The starting design was a nanobody of 118 residues, modelled against a YD repeat-containing protein from Winogradskyella epiphytica. The target sequence may represent a single domain of that protein.

Target: MLDRYTATYDGNGNITQLIDEEYINGNWELYGKDVYSYDANNRIIKTEYQIWNGSAWISDGLITYTIDANGNKTLFDRNL

Starting nanobody: QVQLQESGGGLVQPGGSLRLSCIASGRTSRIKYMGWFRQVPGKERTFVSGITYGLGVPYYVNSVKGRFTISRDRAKNTVYLQMNSLKPEDTAVYYCAADAYGEEDDYWGQGTQVTVSS

Structure prediction before any mutation:
Amino acid sequence: MLDRYTATYDGNGNITQLIDEEYINGNWELYGKDVYSYDANNRIIKTEYQIWNGSAWISDGLITYTIDANGNKTLFDRNL
Amino acid sequence: QVQLQESGGGLVQPGGSLRLSCIASGRTSRIKYMGWFRQVPGKERTFVSGITYGLGVPYYVNSVKGRFTISRDRAKNTVYLQMNSLKPEDTAVYYCAADAYGEEDDYWGQGTQVTVSS
Repeated sequence: MLDRYTATYDGNGNITQLIDEEYINGNWELYGKDVYSYDANNRIIKTEYQIWNGSAWISDGLITYTIDANGNKTLFDRNL
Repeated sequence: QVQLQESGGGLVQPGGSLRLSCIASGRTSRIKYMGWFRQVPGKERTFVSGITYGLGVPYYVNSVKGRFTISRDRAKNTVYLQMNSLKPEDTAVYYCAADAYGEEDDYWGQGTQVTVSS
């Protein structure tokens, strides 16, 4: 199985995007993307999943995180 | 398609520890996140803990926080649940579950029994 991941970062060093590609019939093909959002303290608050349809990225789910007073994630809202 | 196989269940005394493993096979590049659910006979399957595959962000229900630790080894396509300070109320069949890009239904393993009894 051959796959690869490409990361994009913001100015604070947080990963804001991961793009996943699969090696199919001699070509690297786009197929999945994670988009990450952070609060002002660089704590993750959202992951948006997207799929490649051949021409555009289409939403494929969302996780939102609630962060308690200790900085722990207290809710995993799976949108599936 | 993704196939999931759990292991590591067993019988342990209260206060003991177990480590569950879930190995994913098939088209594993499609996995978004994996997690653990548990079920007591006659009751609904309930969420225990999950982890996102990209950044490895863990999540726990309150009843297991501080006692259970979820982790993943993406290279081995494996998710682990370290269960410490086990209590009789943790007794259940534990199921591994995965969600993947473009799929509406989750993938499930066959389950592994955890029994906490003196």

Residues are numbered sequentially along each chain, not by an antibody scheme. All structures, and every judgment that binding rose, fell or held, were computed rather than measured.

The nanobody lay across a surface made mostly of β-strands. In CDR1, R27 and R30 formed salt bridges with target E22, K32 paired with target D60, and Y33 rested on a largely hydrophobic patch around target Y49 and I63. In CDR2, L55, V57 and Y59 covered a stretch from target Y36 to F76. In CDR3, Y101 sat among target Y31, Y49 and I51, while D106 paired with target R78. Each variant was built on the current lead, initially this design, and compared with it.

## Variant 1: R27N and D105R

Binder R27 in CDR1 formed a salt bridge with target E22, while D105 in CDR3 had no lasting contact. Introduced together, R27N and D105R were a predicted improvement for binding, and the variant became the current lead.

Neither new residue touched the target consistently. Elsewhere, binder Y59 gained contact with target I63 and Y65, and F47 moved from target F76 to L75, although some hydrogen bonds were lost. A small shift in seating may explain the gain, but neither change can be credited alone.

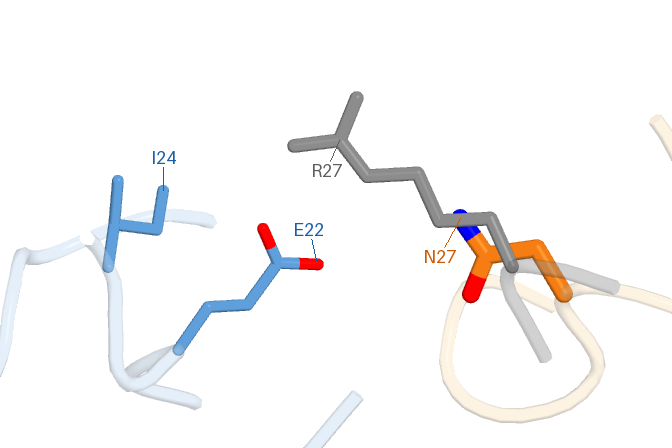
R27N near target E22 and I24, with the old side chain in gray, the new one in orange and target residues in blue. Throughout, dashed lines are the polar contacts of just the one model drawn; a bond that most other predictions lack is treated as absent in the text.

## Variant 2: K32S

Binder K32 in CDR1 lay against target Y49, formed a salt bridge with target D60, and hydrogen-bonded to both residues. The computed verdict on K32S was a severely impaired binder, and lysine stayed.

The complex could no longer be modelled with confidence. Serine is short and uncharged, so it probably could neither cover the aromatic ring nor reach the acid.

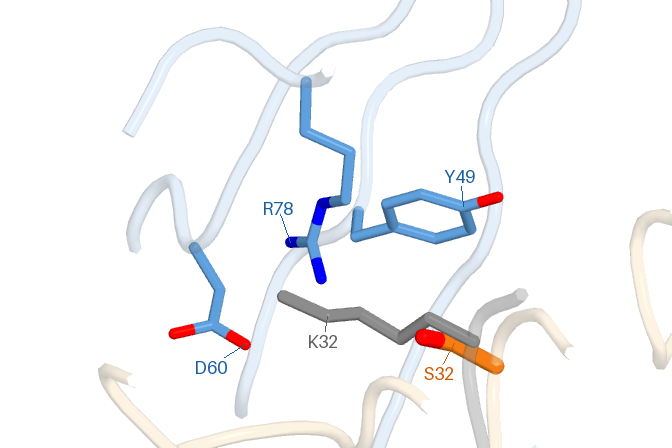
K32S with target Y49, D60 and R78.

## Variant 3: Y33F and V57I

Binder Y33 in CDR1 touched target Y49, I63 and R78, and V57 in CDR2 touched target I44, Y65 and K73. The variant with Y33F and V57I was predicted to perform worse than the current lead and was dropped.

F33 made no lasting contact, and I57 kept I44 and Y65 but lost K73. Binder Y59 also left target I63, and binder Y60 lost its backbone hydrogen bond to target K73. Either change could have unsettled this region.

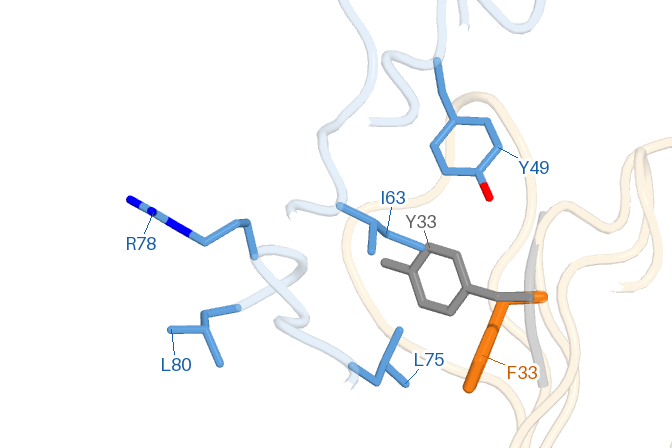
Y33F with target Y49, I63, L75, R78 and L80.

## Variant 4: Y101I

Binder Y101 in CDR3 nestled against target Y31, G32, Y49 and I51 and hydrogen-bonded to target D34. The predicted consequence of Y101I was greatly weakened binding, so it was not kept.

No reliable binding arrangement emerged. Isoleucine is hydrophobic, but it lacks the flat ring and polar tip that probably suited this partly aromatic, partly acidic site.

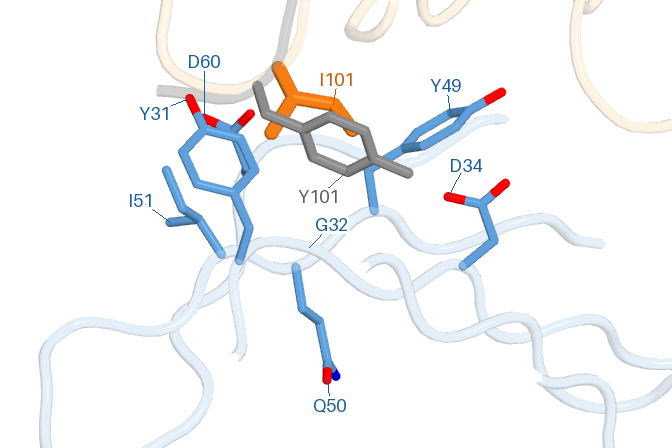
Y101I with target Y31, G32, D34, Y49 and I51.

## Variant 5: R30K

Binder R30 in CDR1 formed a salt bridge with target E22 and both touched and hydrogen-bonded to target Y31. For R30K, the computed call was no real difference, and the lead kept arginine.

Lysine gave up the hydrogen bond but stayed against Y31 and formed salt bridges with target D3, D20 and E22. Either long, positive side chain appeared to suit this acidic cluster, and the extra salt bridges brought no evident advantage.

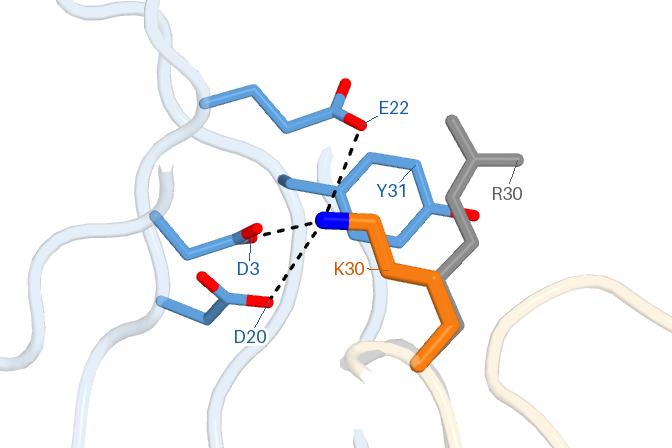
R30K with target D3, D20, E22 and Y31.

## Variant 6: Y33L

Y33L replaced the binder tyrosine that met target Y49, I63 and R78. It was predicted to make the nanobody a looser binder than the current lead and was set aside.

Leucine still touched Y49 and I63 but not R78, which gained a salt bridge with binder D99. Binder Y59 lost target I63 and Y65, and F47 lost target L75. The cost may have come from these disturbed neighbours.

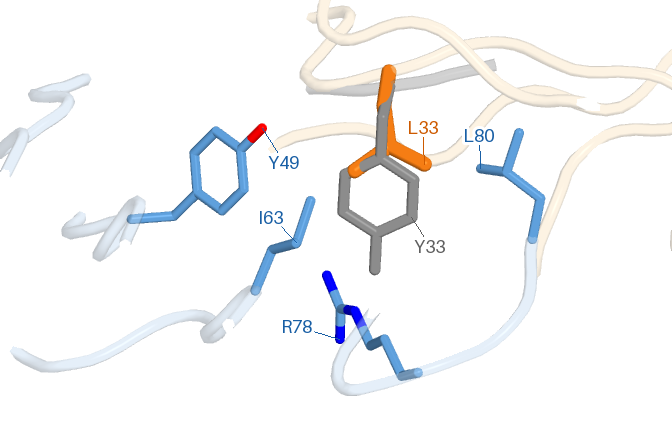
Y33L with target Y49, I63, R78 and L80.

## Variant 7: K32Y

K32Y placed an aromatic ring where the binder's lysine had spanned target Y49 and D60. It was a large predicted setback for binding and was discarded.

The model found no convincing placement for the nanobody. Since both a small and a large neutral residue had fared badly, the positive charge facing D60 was probably important.

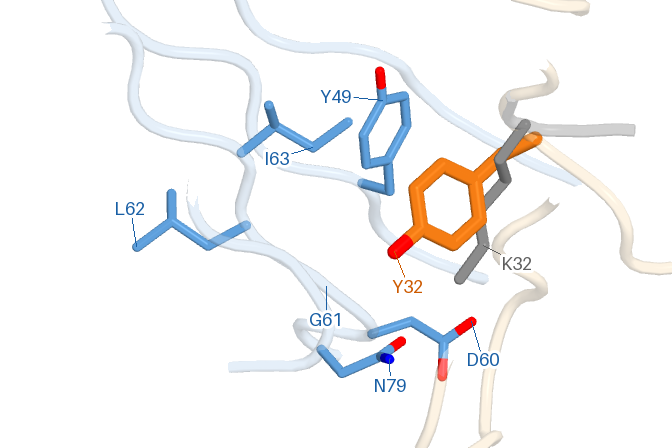
K32Y with target Y49, D60, G61, L62 and I63.

## Variant 8: V57N and Y59L

In CDR2, binder V57 touched target I44, Y65 and K73, and Y59 covered target I63, Y65, K73 and L75. The predicted verdict on V57N with Y59L was a much impaired binder, and neither change was kept.

N57 stayed by I44 and Y65 and hydrogen-bonded to K73, while L59 touched only target L75 and F76. The backbone bond from binder Y60 to target K73 disappeared, as did the salt bridge from binder K65 to target D68. Losing the broad ring was a plausible cause, though the polar asparagine may have contributed.

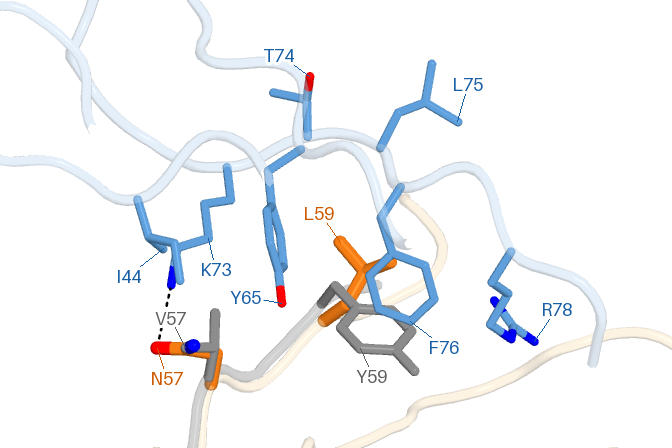
Y59L and V57N with target I44, Y65, K73, L75 and F76.

## Variant 9: Y33A

Y33A removed the binder ring that lay against target Y49, I63 and R78. The variant was predicted to perform on par with the current lead, which kept its tyrosine.

Alanine only grazed Y49, so the ring's own contacts seemed dispensable. Unlike the phenylalanine and leucine variants, this one left binder Y59 on target I63. A poorly fitting side chain may cost more here than an empty space.

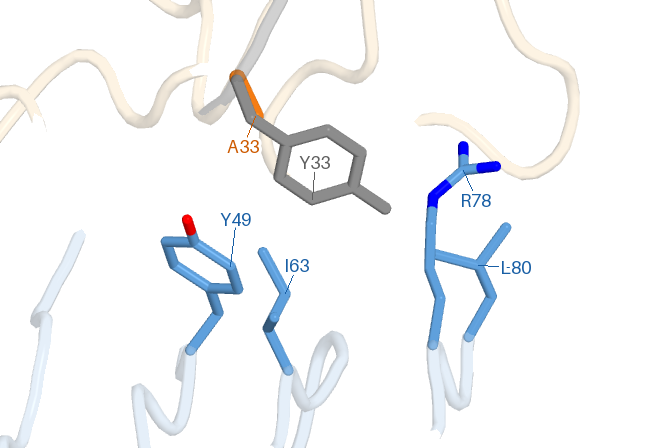
Y33A with target Y49, I63, R78 and L80.

## Variant 10: Y101V

Y101V shortened the binder residue that lay among target Y31, G32, Y49 and I51 and bonded to target D34. The computed consequence was sharply weakened binding, and tyrosine was retained.

As with isoleucine, the nanobody's position became uncertain. Branched aliphatic residues apparently could not stand in for tyrosine, although these variants did not separate the ring's role from the hydroxyl's.

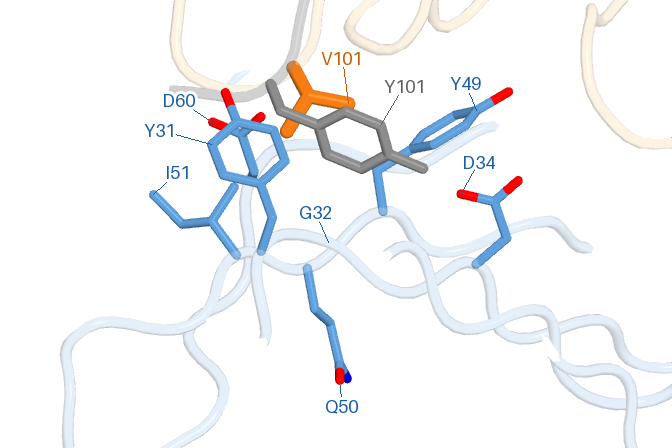
Y101V with target Y31, G32, D34, Y49 and I51.

## Variant 11: R30I

R30I put a hydrophobic residue in place of the binder arginine that engaged target E22 and Y31. The predicted call was far worse, and the lead was unchanged.

The model gave no trustworthy complex. Isoleucine can form neither a salt bridge nor a side-chain hydrogen bond, which probably made it a poor neighbour for the acidic cluster.

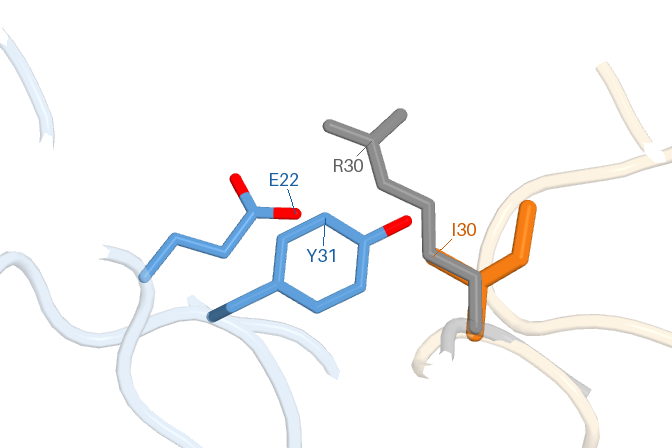
R30I with target E22 and Y31.

## Variant 12: R30Q

R30Q offered a polar but neutral replacement for the same binder arginine, beside target E22 and Y31. It was predicted to give a much looser binder and was not adopted.

Glutamine kept both the contact and the hydrogen bond with Y31, but lost the salt bridge to E22. Since lysine had been tolerated, positive charge was the likely requirement.

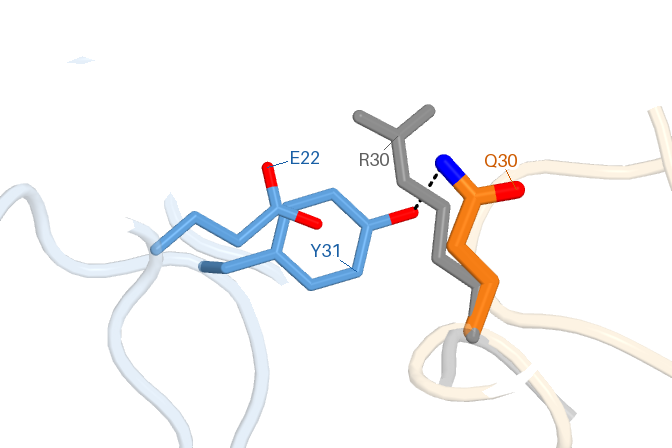
R30Q with target E22 and Y31.

## Variant 13: Y59Q

Y59Q changed only the binder tyrosine covering target I63, Y65, K73 and L75. It was a predicted setback for binding, so Y59 stayed.

Glutamine touched only target L75 and F76, and binder Y33 slipped off target Y49 and I63. The ring probably both covered this largely hydrophobic patch and helped seat its neighbours.

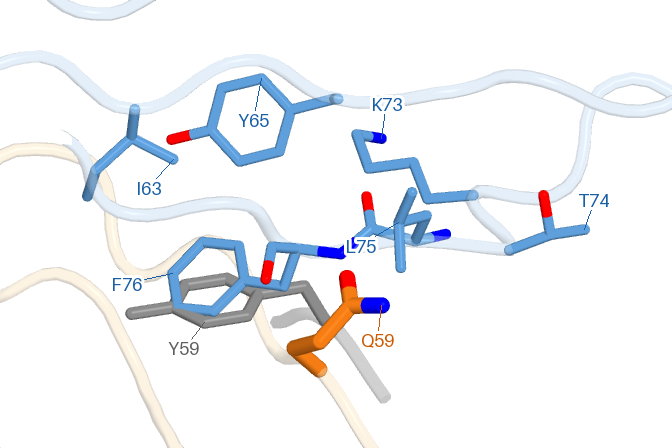
Y59Q with target I63, Y65, K73, L75 and F76.

## Variant 14: G54H

Binder G54 in CDR2 only brushed target L18, D34 and Y36. The computed verdict on G54H was an improved binder, and it became the current lead.

Histidine settled against target Y5 and L18, while hydrogen bonds from binder N62 and K65 to target T74 were lost. The new ring probably filled space that glycine had left open.

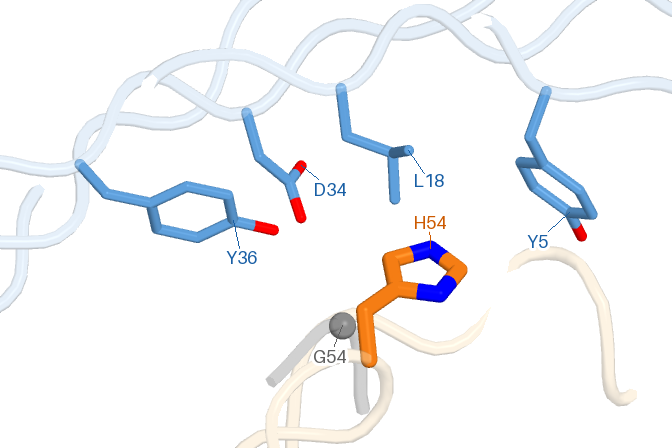
G54H with target Y5, L18, D34 and Y36.

## Variant 15: Y33F

Y33F, this time alone, removed the hydroxyl from a binder residue that now touched target Y49, I63, R78 and L80. The variant was predicted to perform worse than the current lead and was dropped.

Phenylalanine kept I63 and R78 and reached target F76, but left Y49 and L80. Binder Y59 again lost target I63, and the backbone bond from binder Y60 to target K73 broke. Because alanine had been tolerated, a shifted ring was a likelier explanation than a strict need for the hydroxyl.

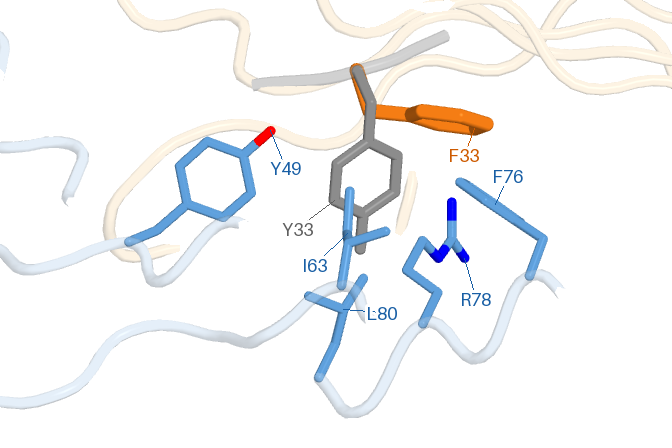
Y33F with target Y49, I63, F76, R78 and L80.

## Variant 16: Y59K

Y59K introduced a positive charge where the binder's tyrosine covered target I63, Y65, K73, T74 and L75. Its predicted consequence was greatly weakened binding, and it was discarded.

Lysine touched only T74, and binder V57 and Y60 lost their contacts with target K73. Beyond removing the ring, the change may have caused repulsion between the two lysines.

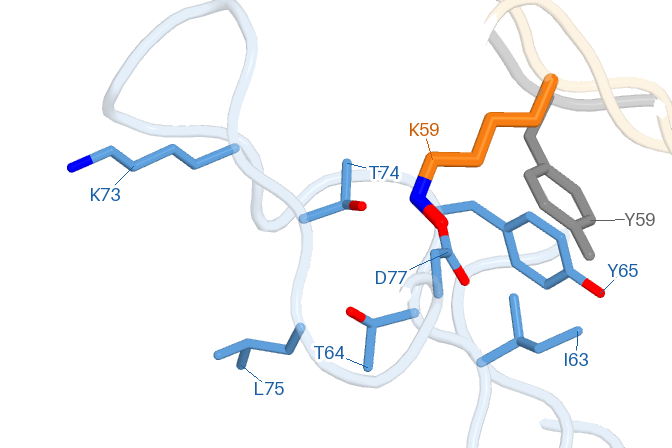
Y59K with target I63, Y65, K73, T74 and L75.

## Variant 17: Y53R

Binder Y53 in CDR2 had no lasting contact with the target. For Y53R the computed call was better, and the variant became the current lead.

Arginine hydrogen-bonded to target Y5. Binder H54 and Y101 both gained hydrogen bonds to target D20, while R30 lost its bond to target Y31. The new polar network probably accounted for the gain, perhaps helped by added positive charge near the acidic cluster.

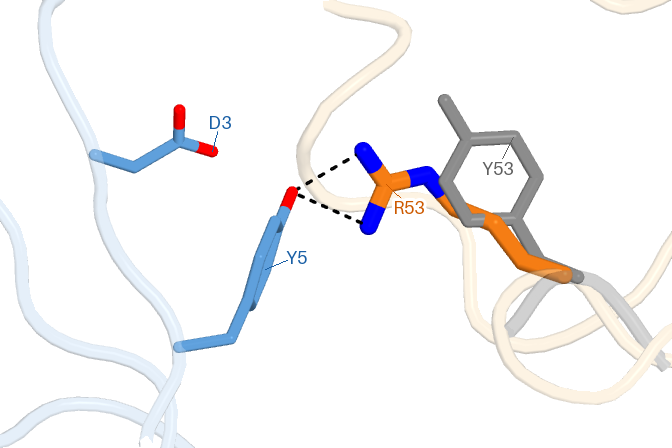
Y53R with target D3 and Y5.

## Variant 18: T52E and D99F

Binder T52 in CDR2 lightly touched target Y49, I63 and Y65, and D99 in CDR3 rested against target L80. Together, T52E and D99F were predicted to make a far looser binder, and the pair was not kept.

E52 only skimmed target Y36 and Y49, F99 lay against target R78, and binder Y60 lost its backbone bond to target K73. A glutamate left without a charged partner among aromatic residues may have been costly, but it was not tested alone.

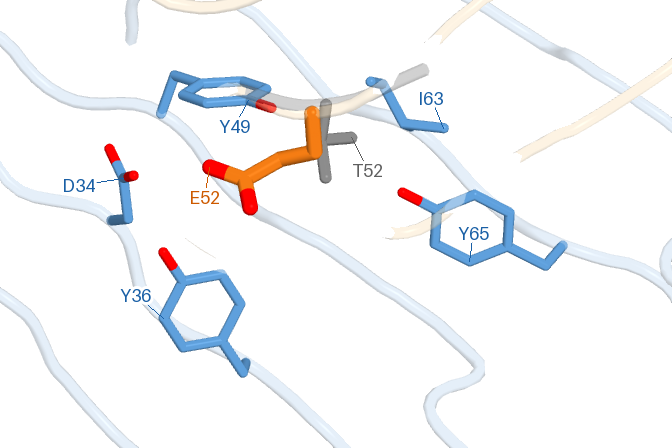
T52E with target D34, Y36, Y49, I63 and Y65.

## Variant 19: D99F and E104N

In CDR3, binder D99 touched target L80, while E104 had no lasting contact. Introduced together, D99F and E104N were predicted to be neutral for binding, and the lead stayed as it was.

F99 only grazed target R78, and N104 stayed clear of the target. This tolerance pointed to T52E as the likelier problem in the previous variant, although E104N could have masked a cost of D99F.

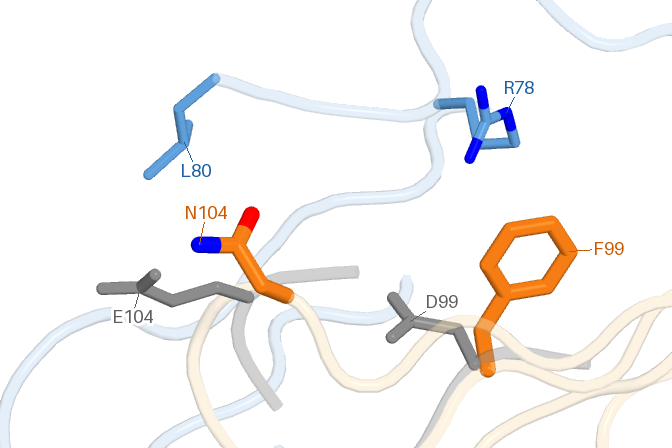
D99F and E104N with target R78 and L80.

## The resulting design

The best design was variant 17, carrying R27N, Y53R, G54H and D105R. Its interface was modelled with confidence, and it was predicted to bind far better than the starting nanobody.

Final nanobody: QVQLQESGGGLVQPGGSLRLSCIASGNTSRIKYMGWFRQVPGKERTFVSGITRHLGVPYYVNSVKGRFTISRDRAKNTVYLQMNSLKPEDTAVYYCAADAYGEERDYWGQGTQVTVSS

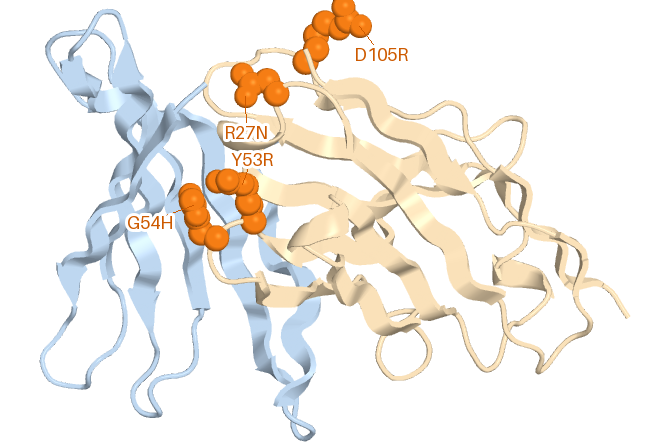
The final complex, with the target in pale blue, the binder in pale orange and the side chains that differ from the start as orange spheres.

The predictions favored a long, positive side chain at binder position 30, arginine or lysine, facing target E22, and lysine at 32, spanning target Y49 and D60. They favored tyrosine at binder position 101, between target Y31 and Y49 and bonded to D34, and tyrosine at 59, across target I63, Y65, K73 and L75. Predicted gains came from histidine at 54 and arginine at 53, which extended the interface toward target Y5, L18 and D20, and from R27N with D105R, whose separate effects remained unknown.

The predictions disfavored neutral residues at binder positions 30 and 32, branched aliphatic residues at 101, and loss of the ring at 59. Position 33 accepted tyrosine or alanine, but phenylalanine and leucine were best avoided, as was probably glutamate at 52. The backbone hydrogen bond from binder Y60 to target K73 also looked worth protecting, since every variant seen to lose it was predicted to bind less well.